Scientist: The target is a bacterial response regulator receiver domain-containing protein, with this sequence: MSELNFVLYVEDDPDIQMVAQMALEVVGGLALRACSSGREAVDAAQACQPDLILLDVMMPDMDGPTTLAALRQLPGTANTPVIFMTAKVQAAEVAHYKTLGAIGVIAKPFDPMQLAQQVRQLWQEAGL

The starting design is a nanobody: QLQLVESGGGLVQAGGSMRLSCAASRNDNIFFMGWHRQAPGKQRELVAKILGDILFYADSVKGRFTISRDNTKNTVYLQMNSLKVEDTAVYYCAAYSMDELELYWGQGTQVTVSS

Backbone model:
Amino acid sequence: MSELNFVLYVEDDPDIQMVAQMALEVVGGLALRACSSGREAVDAAQACQPDLILLDVMMPDMDGPTTLAALRQLPGTANTPVIFMTAKVQAAEVAHYKTLGAIGVIAKPFDPMQLAQQVRQLWQEAGL
Amino acid sequence: QLQLVESGGGLVQAGGSMRLSCAASRNDNIFFMGWHRQAPGKQRELVAKILGDILFYADSVKGRFTISRDNTKNTVYLQMNSLKVEDTAVYYCAAYSMDELELYWGQGTQVTVSS
């Protein structure tokens, strides 16, 4: 049974990224590689094998779905579970992201005391 | 809207000391409070932050700077000792409100360290 230890986190807003990094690393005890763009995430993924990708949907130039498609072309992340982060968490939107292969969605804005627990819960629900 | 007001900046000689204060305008539940700085031509960088009882310092200020918090006043302090010319920057207070789920920044206060 694999453990969730190492997360590739992709978020272009530096303020949101700082808060989420504290929430995941300090509160949640997860190891994190934070990336500020889809391109940076693709480059980083060539050098690491995360257990999970936590991926913002709305990013300039290379949005979350486009970034995921690129990561799926890399052997190290071709099958890595993904959770999208988005302001749009209605049932239709969640269903859409699951058709793209996501194991779930987390709403923005998020509670930094709950973020790691939300990630772990989706991980567990996916049978991982 | 939560407002953060910094005070205490100014001009100081290298080797000197200075204390910054940052007061929040409301009594929100705060996830963390902290200090960042931005030197001319550089990106904003973390200086120190406090999350509950856990303190974080940038390597460049460890042993010289001390962050503390007075929760009864929703106020954070930065005691800066053994100041170096490299510490010259605008210092910004930051606080993340659990009530708003939002990060707030102060207006910044200039710290200038002369040789």
């Amino acid at each position: 049974m694999s453990e969730l230890n190492f997360v590739l986190y992709v978020e272009d807003d530096p303020d949101i990224q700082m808060v989420a990094q504290m929430a995941l690393e300090v509160v949640g005890g997860l190891a994190l590689r934070a990336c500020s763009s889809g391109r940076e995430a693709v480059d980083a993924a060539q050098a690491c094998q995360p257990d999970l990708i936590l991926l913002d949907v709305m990013m300039p130039d290379m949005d979350g779905p486009t970034t995921l498609a690129a990561l799926r072309q890399l052997p190290g992340t071709a099958n890595t579970p993904v959770i999208f982060m988005t302001a749009k968490v209605q049932a239709a939107e969640v269903a859409h992201y699951k058709t793209l292969g996501a194991i779930g969605v987390i709403a923005k804005p998020f509670d930094p005391m709950q973020l790691a627990q939300q990630v772990r819960q989706l991980w567990q629900e996916a049978g991982l | 809207q939560l407002q953060l007001v910094e005070s205490g900046g100014g001009l100081v000689q290298a080797g000197g000391s200075m204390r910054l204060s940052c007061a929040a305008s409301r009594n929100d539940n705060i996830f963390f409070m902290g200090w960042h700085r931005q030197a001319p031509g550089k990106q904003r960088e973390l200086v120190a932050k406090i999350l509950g009882d856990i303190l974080f310092y940038a390597d460049s200020v460890k042993g010289r700077f001390t962050i503390s918090r007075d929760n009864t006043k929703n106020t954070v302090y930065l005691q800066m000792n053994s100041l170096k010319v490299e510490d010259t920057a605008v210092y910004y207070c930051a606080a993340y409100s659990m009530d708003e789920l939002e990060l707030y920044w102060g207006q910044g206060t200039q710290v200038t360290v002369s040789s």

How does it sit on the target?

Colleague: Every structure and change in binding here is a computer prediction, not an observation. Numbering runs sequentially along each chain rather than by an antibody scheme.

The nanobody covers a mostly nonpolar patch, formed by the target's helical Met18, Val19, Met22, Val26 and Val27 and a loop carrying Asp111, Pro112 and Met113. The binder's CDR1 supplies Phe31 and Phe32, CDR2 supplies Lys49, Leu51 and Phe56, and CDR3 supplies Tyr96, Met98, Leu101 and Leu103. From the framework, His36 touches target Met18 and Trp105 hydrogen-bonds to target Asp15.

Scientist: What happens with isoleucine in place of the binder's Phe32 and serine in place of Tyr96?

Colleague: Computed binding goes down sharply. In the starting design, Phe32 lies against target Met18 and Met22, and Tyr96 against target Val19 and Pro112. The mutant has no reliable predicted placement. Removing two rings probably strips away too much nonpolar surface, though the two effects can't be separated.

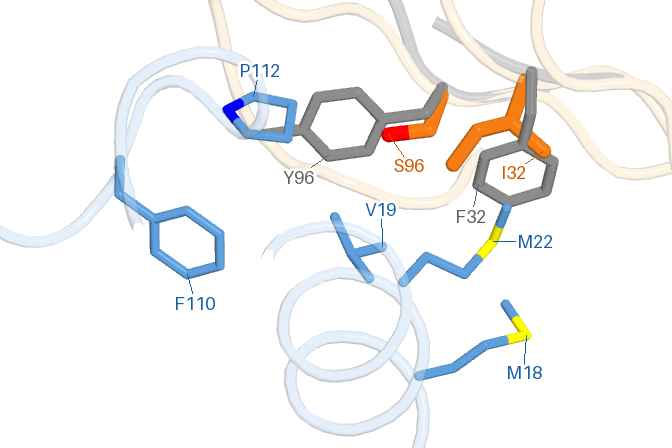
Isoleucine for Phe32 and serine for Tyr96, overlaid on the earlier pose near target Met18, Val19, Met22 and Pro112, with old side chains gray, new ones orange and target residues blue. Here and below, any dashes link polar atoms that lie close in one sampled model; the text follows the consensus of the predictions, so the two can differ.

Scientist: And isoleucine in place of Phe31, with histidine in place of Tyr96?

Colleague: The calculation strongly disfavors that pair. Phe31 bridges the target's helix and loop, touching Met22, Val27, Pro112 and Met113. Isoleucine has less reach, and histidine is smaller and more polar than tyrosine, so either could explain why no dependable pose emerges.

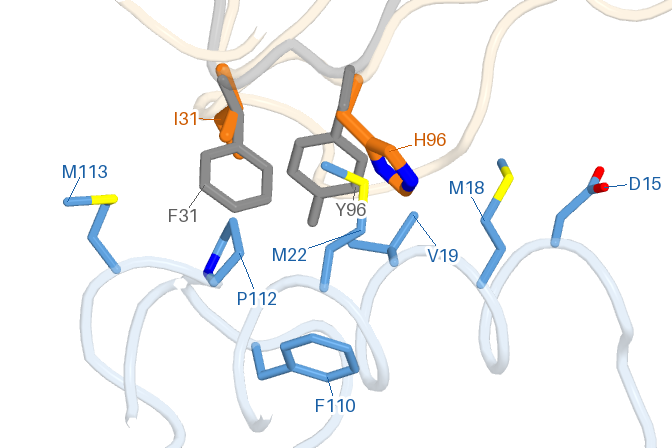
Isoleucine for Phe31 and histidine for Tyr96, overlaid on the earlier pose near target Val19, Met22, Pro112 and Met113.

Scientist: How about threonine in place of Phe31 and aspartate in place of Leu51?

Colleague: That mutant is far less likely to bind, by the model, and its position is uncertain. Leu51 normally rests on target Met22 and Val26. A charge is costly to bury against such greasy residues, and threonine probably can't span the surface that Phe31 covers.

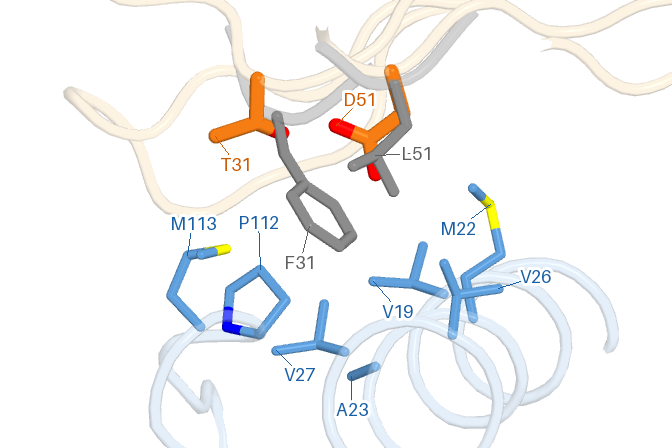
Threonine for Phe31 and aspartate for Leu51, overlaid on the earlier pose near target Met22, Val26, Val27 and Pro112.

Scientist: What does tyrosine in place of Met98 do in CDR3?

Colleague: Computed binding falls steeply. The flexible methionine lies along target Pro112 and Met113, whereas the mutant can't be placed with confidence. A broad, rigid ring may fit poorly against that loop.

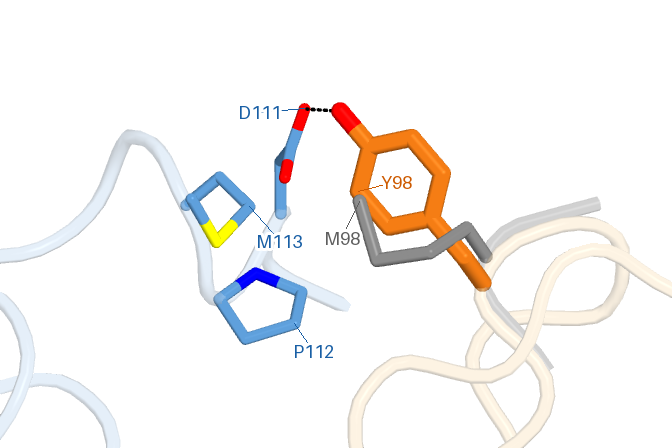
Tyrosine in place of Met98, beside target Asp111, Pro112 and Met113.

Scientist: And tryptophan in place of Phe32?

Colleague: It is heavily disfavored by the calculation. Phenylalanine's contacts with target Met18 and Met22 give way to an unresolved interface. Tryptophan is also aromatic, so the likely trouble is the size or shape of its double ring.

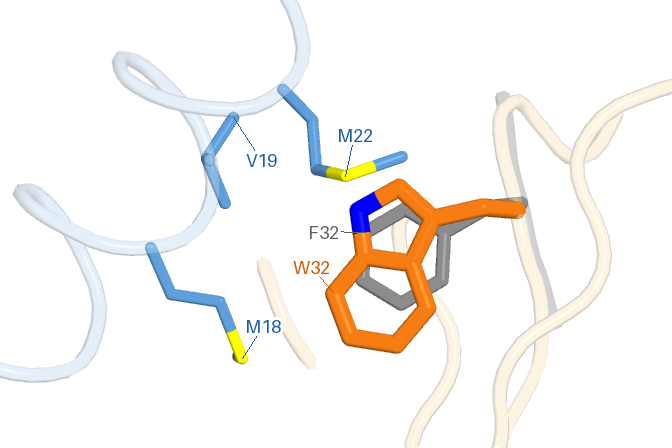
Tryptophan in place of Phe32, beside target Met18, Val19 and Met22.

Scientist: What about lysine in place of Ile54, in CDR2?

Colleague: Computed binding goes up, and this mutant replaces the starting design as the incumbent, the one that mutations are built on and compared with. Both side chains only graze target Val26, so the contacts don't explain the gain.

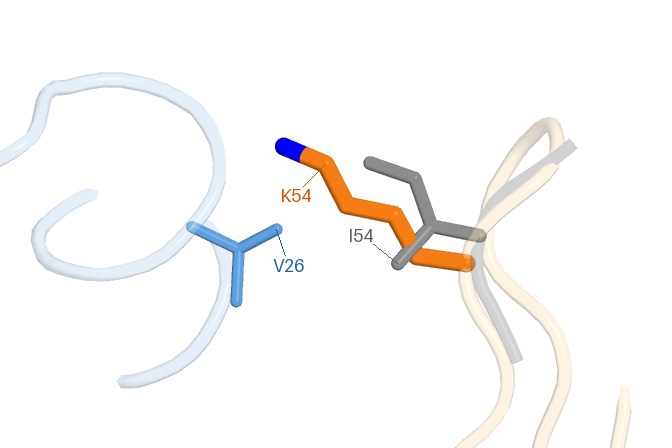
Lysine in place of Ile54, beside target Val26.

Scientist: With Lys54 kept, how do tryptophan in place of Phe31 and leucine in place of Tyr96 fare?

Colleague: By the model, binding becomes much less likely. In the incumbent, Phe31 nestles among target Val19, Met22, Ala23, Val27, Pro112 and Met113, with Tyr96 sharing Val19 and Pro112. The mutant has no trustworthy pose. Both replacements are hydrophobic, which suggests that shape matters at one or both positions.

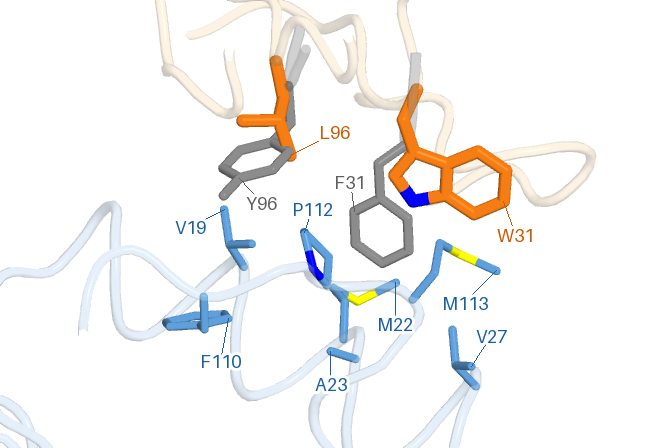
Tryptophan for Phe31 and leucine for Tyr96, near target Val19, Met22, Val27 and Pro112.

Scientist: Take glutamate in place of Leu51 with phenylalanine in place of Leu103.

Colleague: Computed binding drops a long way, leaving no clear docking arrangement. Leu51 covers target Met22 and Val26, while Leu103 meets target Asp15 and Met18. Glutamate may bring charge onto a nonpolar surface, and phenylalanine may crowd its site, but neither is tested alone.

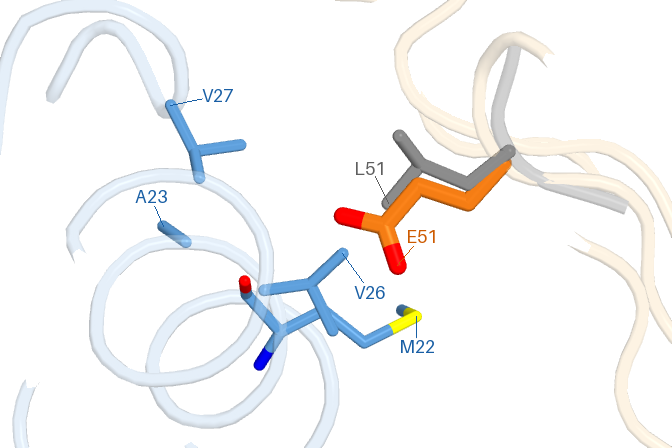
Glutamate in place of Leu51, overlaid on the earlier pose near target Met22 and Val26.

Scientist: What about proline in place of Phe32?

Colleague: The calculation disfavors it by a wide margin. The incumbent's ring leans on target Met22, and the mutant's contacts can't be assigned. Proline removes that ring and restricts the backbone, which could also disturb the neighboring Phe31.

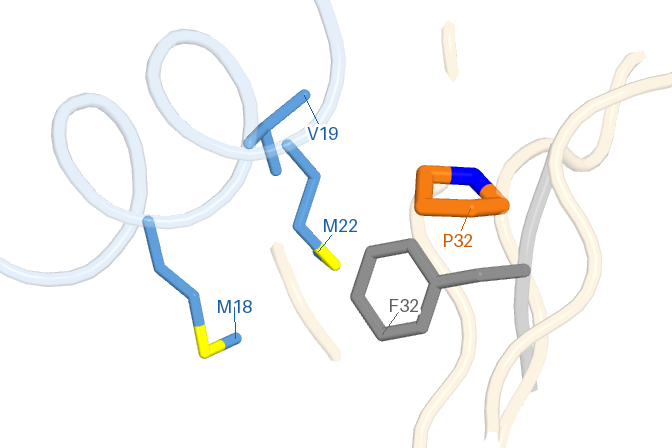
Proline in place of Phe32, beside target Met18, Val19 and Met22.

Scientist: And glycine in place of Phe56, in CDR2?

Colleague: This mutant is more likely to bind, by the model, and becomes the incumbent. Phe56 rests against target Val26, whereas glycine makes no lasting contact with the target. The ring seems dispensable, though losing a contact doesn't account for an improvement.

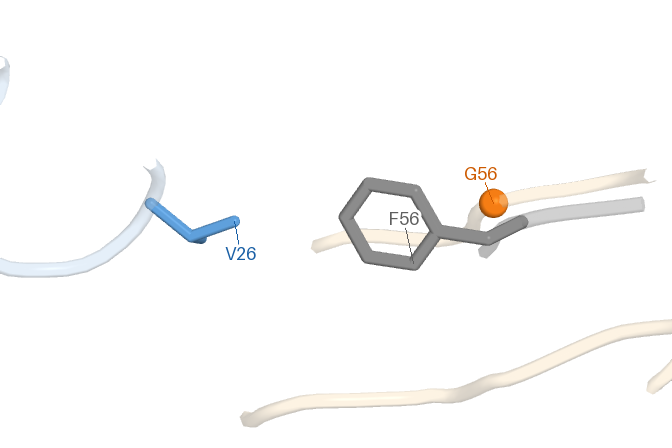
Glycine in place of Phe56, beside target Val26.

Scientist: On top of Lys54 and Gly56, what does tryptophan in place of Met98 do?

Colleague: It sends computed binding far down. Methionine's fit against target Pro112 and Met113 is replaced by no convincing pose. As with tyrosine, a bulky aromatic side chain appears ill suited to this spot.

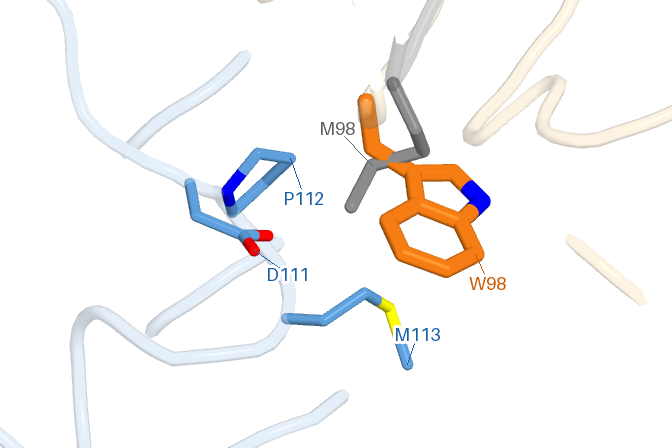
Tryptophan in place of Met98, beside target Asp111, Pro112 and Met113.

Scientist: And asparagine in place of Met98?

Colleague: That is disfavored by the calculation, though less severely. Where methionine presses against target Pro112 and Met113, asparagine merely brushes them and Asp111. It is probably too short and polar to cover the loop well.

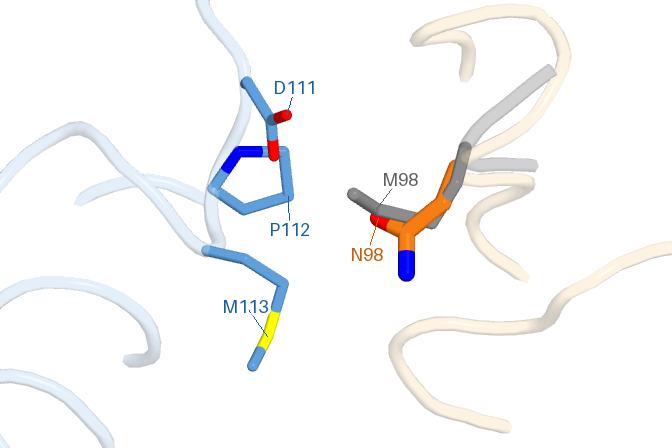
Asparagine in place of Met98, beside target Asp111, Pro112 and Met113.

Scientist: How does arginine in place of Phe31 fare?

Colleague: The model makes it much less likely to bind and gives it no settled position. Phe31's partners on the target, from Val19 in the helix to Met113 in the loop, are all nonpolar. Arginine would presumably give up water there with nothing to balance its charge.

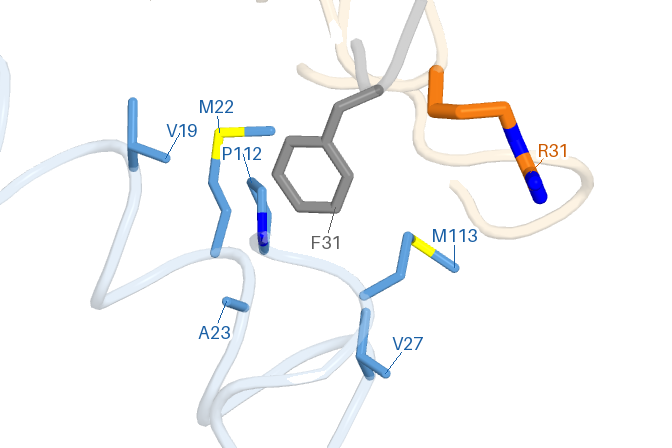
Arginine in place of Phe31, among target Val19, Met22, Ala23, Val27, Pro112 and Met113.

Scientist: What about arginine in place of Leu103, in CDR3?

Colleague: Computed binding goes down greatly. Leu103 sits against target Asp15 and Met18. Arginine could in principle pair with the aspartate, but no reliable complex is predicted. Leucine's compact, nonpolar fit seems to count for more than a nearby opposite charge.

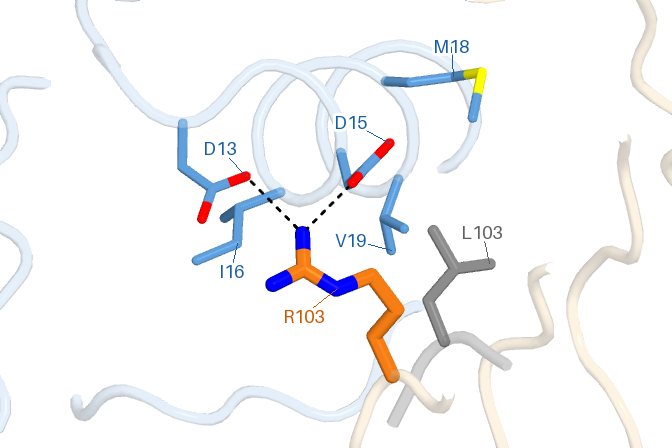
Arginine in place of Leu103, near target Asp13, Asp15 and Met18.

Scientist: And valine in place of Lys54?

Colleague: Computed binding is about level, so the incumbent keeps Lys54. Valine settles against target Val26, which lysine only skims, yet the closer contact brings no clear benefit. This also argues against positive charge alone explaining lysine's advantage over isoleucine.

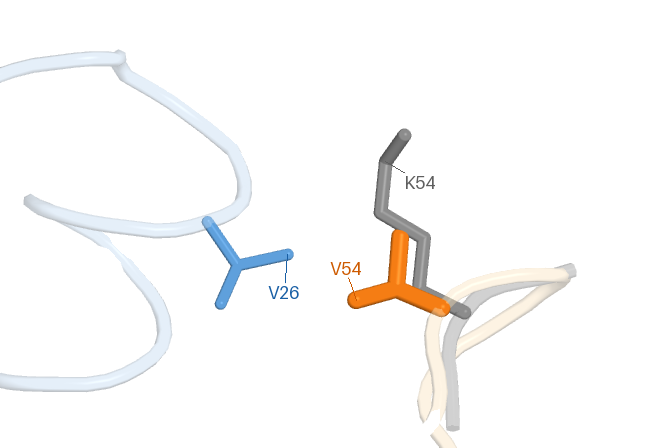
Valine in place of Lys54, beside target Val26.

Scientist: What comes of glutamate in place of Tyr96 with proline in place of Leu103?

Colleague: The pair is strongly disfavored by the calculation. The incumbent's Tyr96 touches target Val19 and Pro112 and hydrogen-bonds to the backbone of target Phe110, while Leu103 meets target Asp15 and Met18. The mutant's placement is uncertain. Glutamate probably can't replace the ring's packing, and proline may distort CDR3.

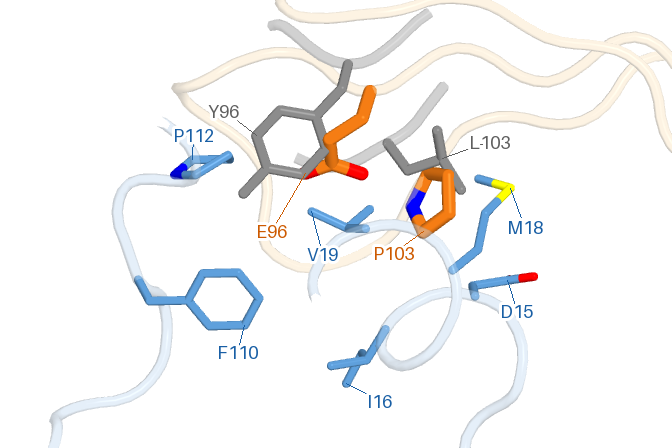
Glutamate for Tyr96 and proline for Leu103, near target Asp15, Met18, Val19, Phe110 and Pro112.

Scientist: How about leucine in place of Met98 and arginine in place of Glu102, both in CDR3?

Colleague: The calculation favors this mutant, making it the incumbent. Leucine keeps methionine's contacts with target Pro112 and Met113, and neither residue at position 102 touches the target consistently. Leucine's lower flexibility might help, as might a more positive charge near an acidic target, but the contacts don't show which mutation is responsible.

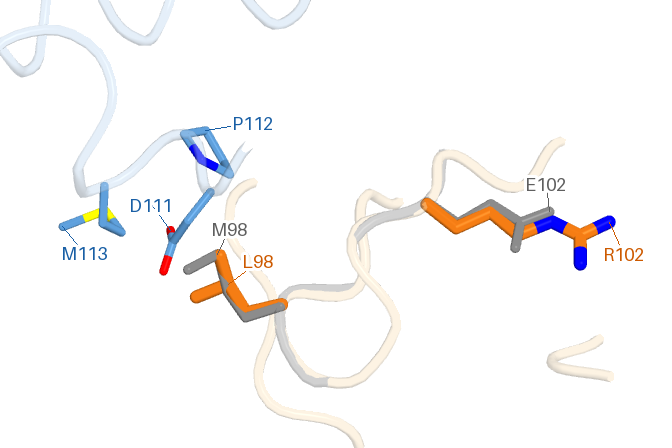
Leucine for Met98 and arginine for Glu102, with target Asp111, Pro112 and Met113.

Scientist: From there, what does tyrosine in place of Leu98 do?

Colleague: Binding is far less likely, by the model. Tyrosine still meets target Pro112 and Met113, and it adds packing and a hydrogen bond with target Asp111. Elsewhere, however, Phe31 loses target Val19, Tyr96 loses its bond to the backbone of target Phe110, and Leu101 loses touch with that same residue. The ring seems to win a local bond by unsettling the wider interface.

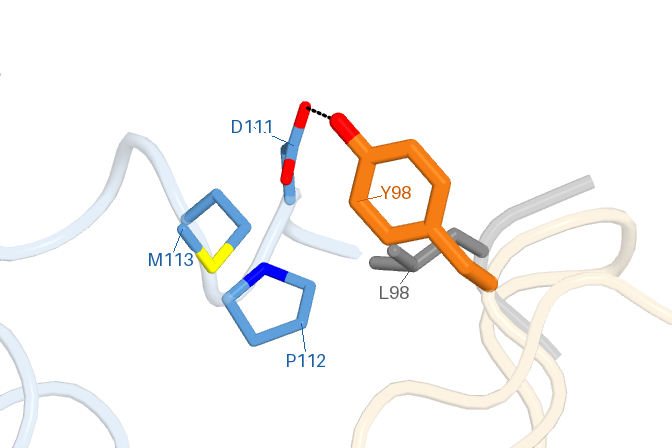
Tyrosine in place of Leu98, beside target Asp111, Pro112 and Met113.

Scientist: Which design comes out best overall?

Colleague: The one carrying Lys54, Gly56, Leu98 and Arg102. Its computed binding is far above the starting design's, and its interface is predicted with confidence. Its sequence is: QLQLVESGGGLVQAGGSMRLSCAASRNDNIFFMGWHRQAPGKQRELVAKILGDKLGYADSVKGRFTISRDNTKNTVYLQMNSLKVEDTAVYYCAAYSLDELRLYWGQGTQVTVSS

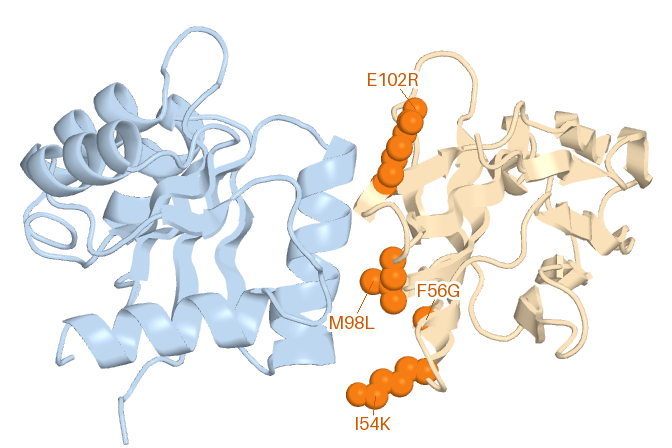
The whole final complex, with the target pale blue, the binder pale orange and side chains that differ from the start as orange spheres.

Scientist: So what does this target want from a binder?

Colleague: The predictions favor closely fitted nonpolar side chains across its helix and loop. Binder Phe31 bridges the two, Phe32 covers target Met18 and Met22, and Tyr96 combines ring packing with a hydrogen bond to the backbone of target Phe110, although Tyr96 is only ever changed alongside another residue.

Around those rings, the favored design uses leucines: Leu51 on target Met22 and Val26, Leu98 on target Pro112 and Met113, and Leu103 on target Asp15 and Met18. Methionine also serves at position 98. The binder's His36, Lys49, Leu101 and Trp105 complete the interface but are never varied. There is more freedom at the edge, where lysine or valine suits position 54, glycine is preferred to phenylalanine at 56, and arginine is accommodated at 102.

The predictions argue against arginine at 31 or 103, tryptophan or proline at 32, and large rings or a short polar side chain at 98. Acidic residues at 51 or 96 also look unfavorable, though only paired mutations support that. They likewise disfavor gaining one hydrogen bond at the expense of the surrounding fit.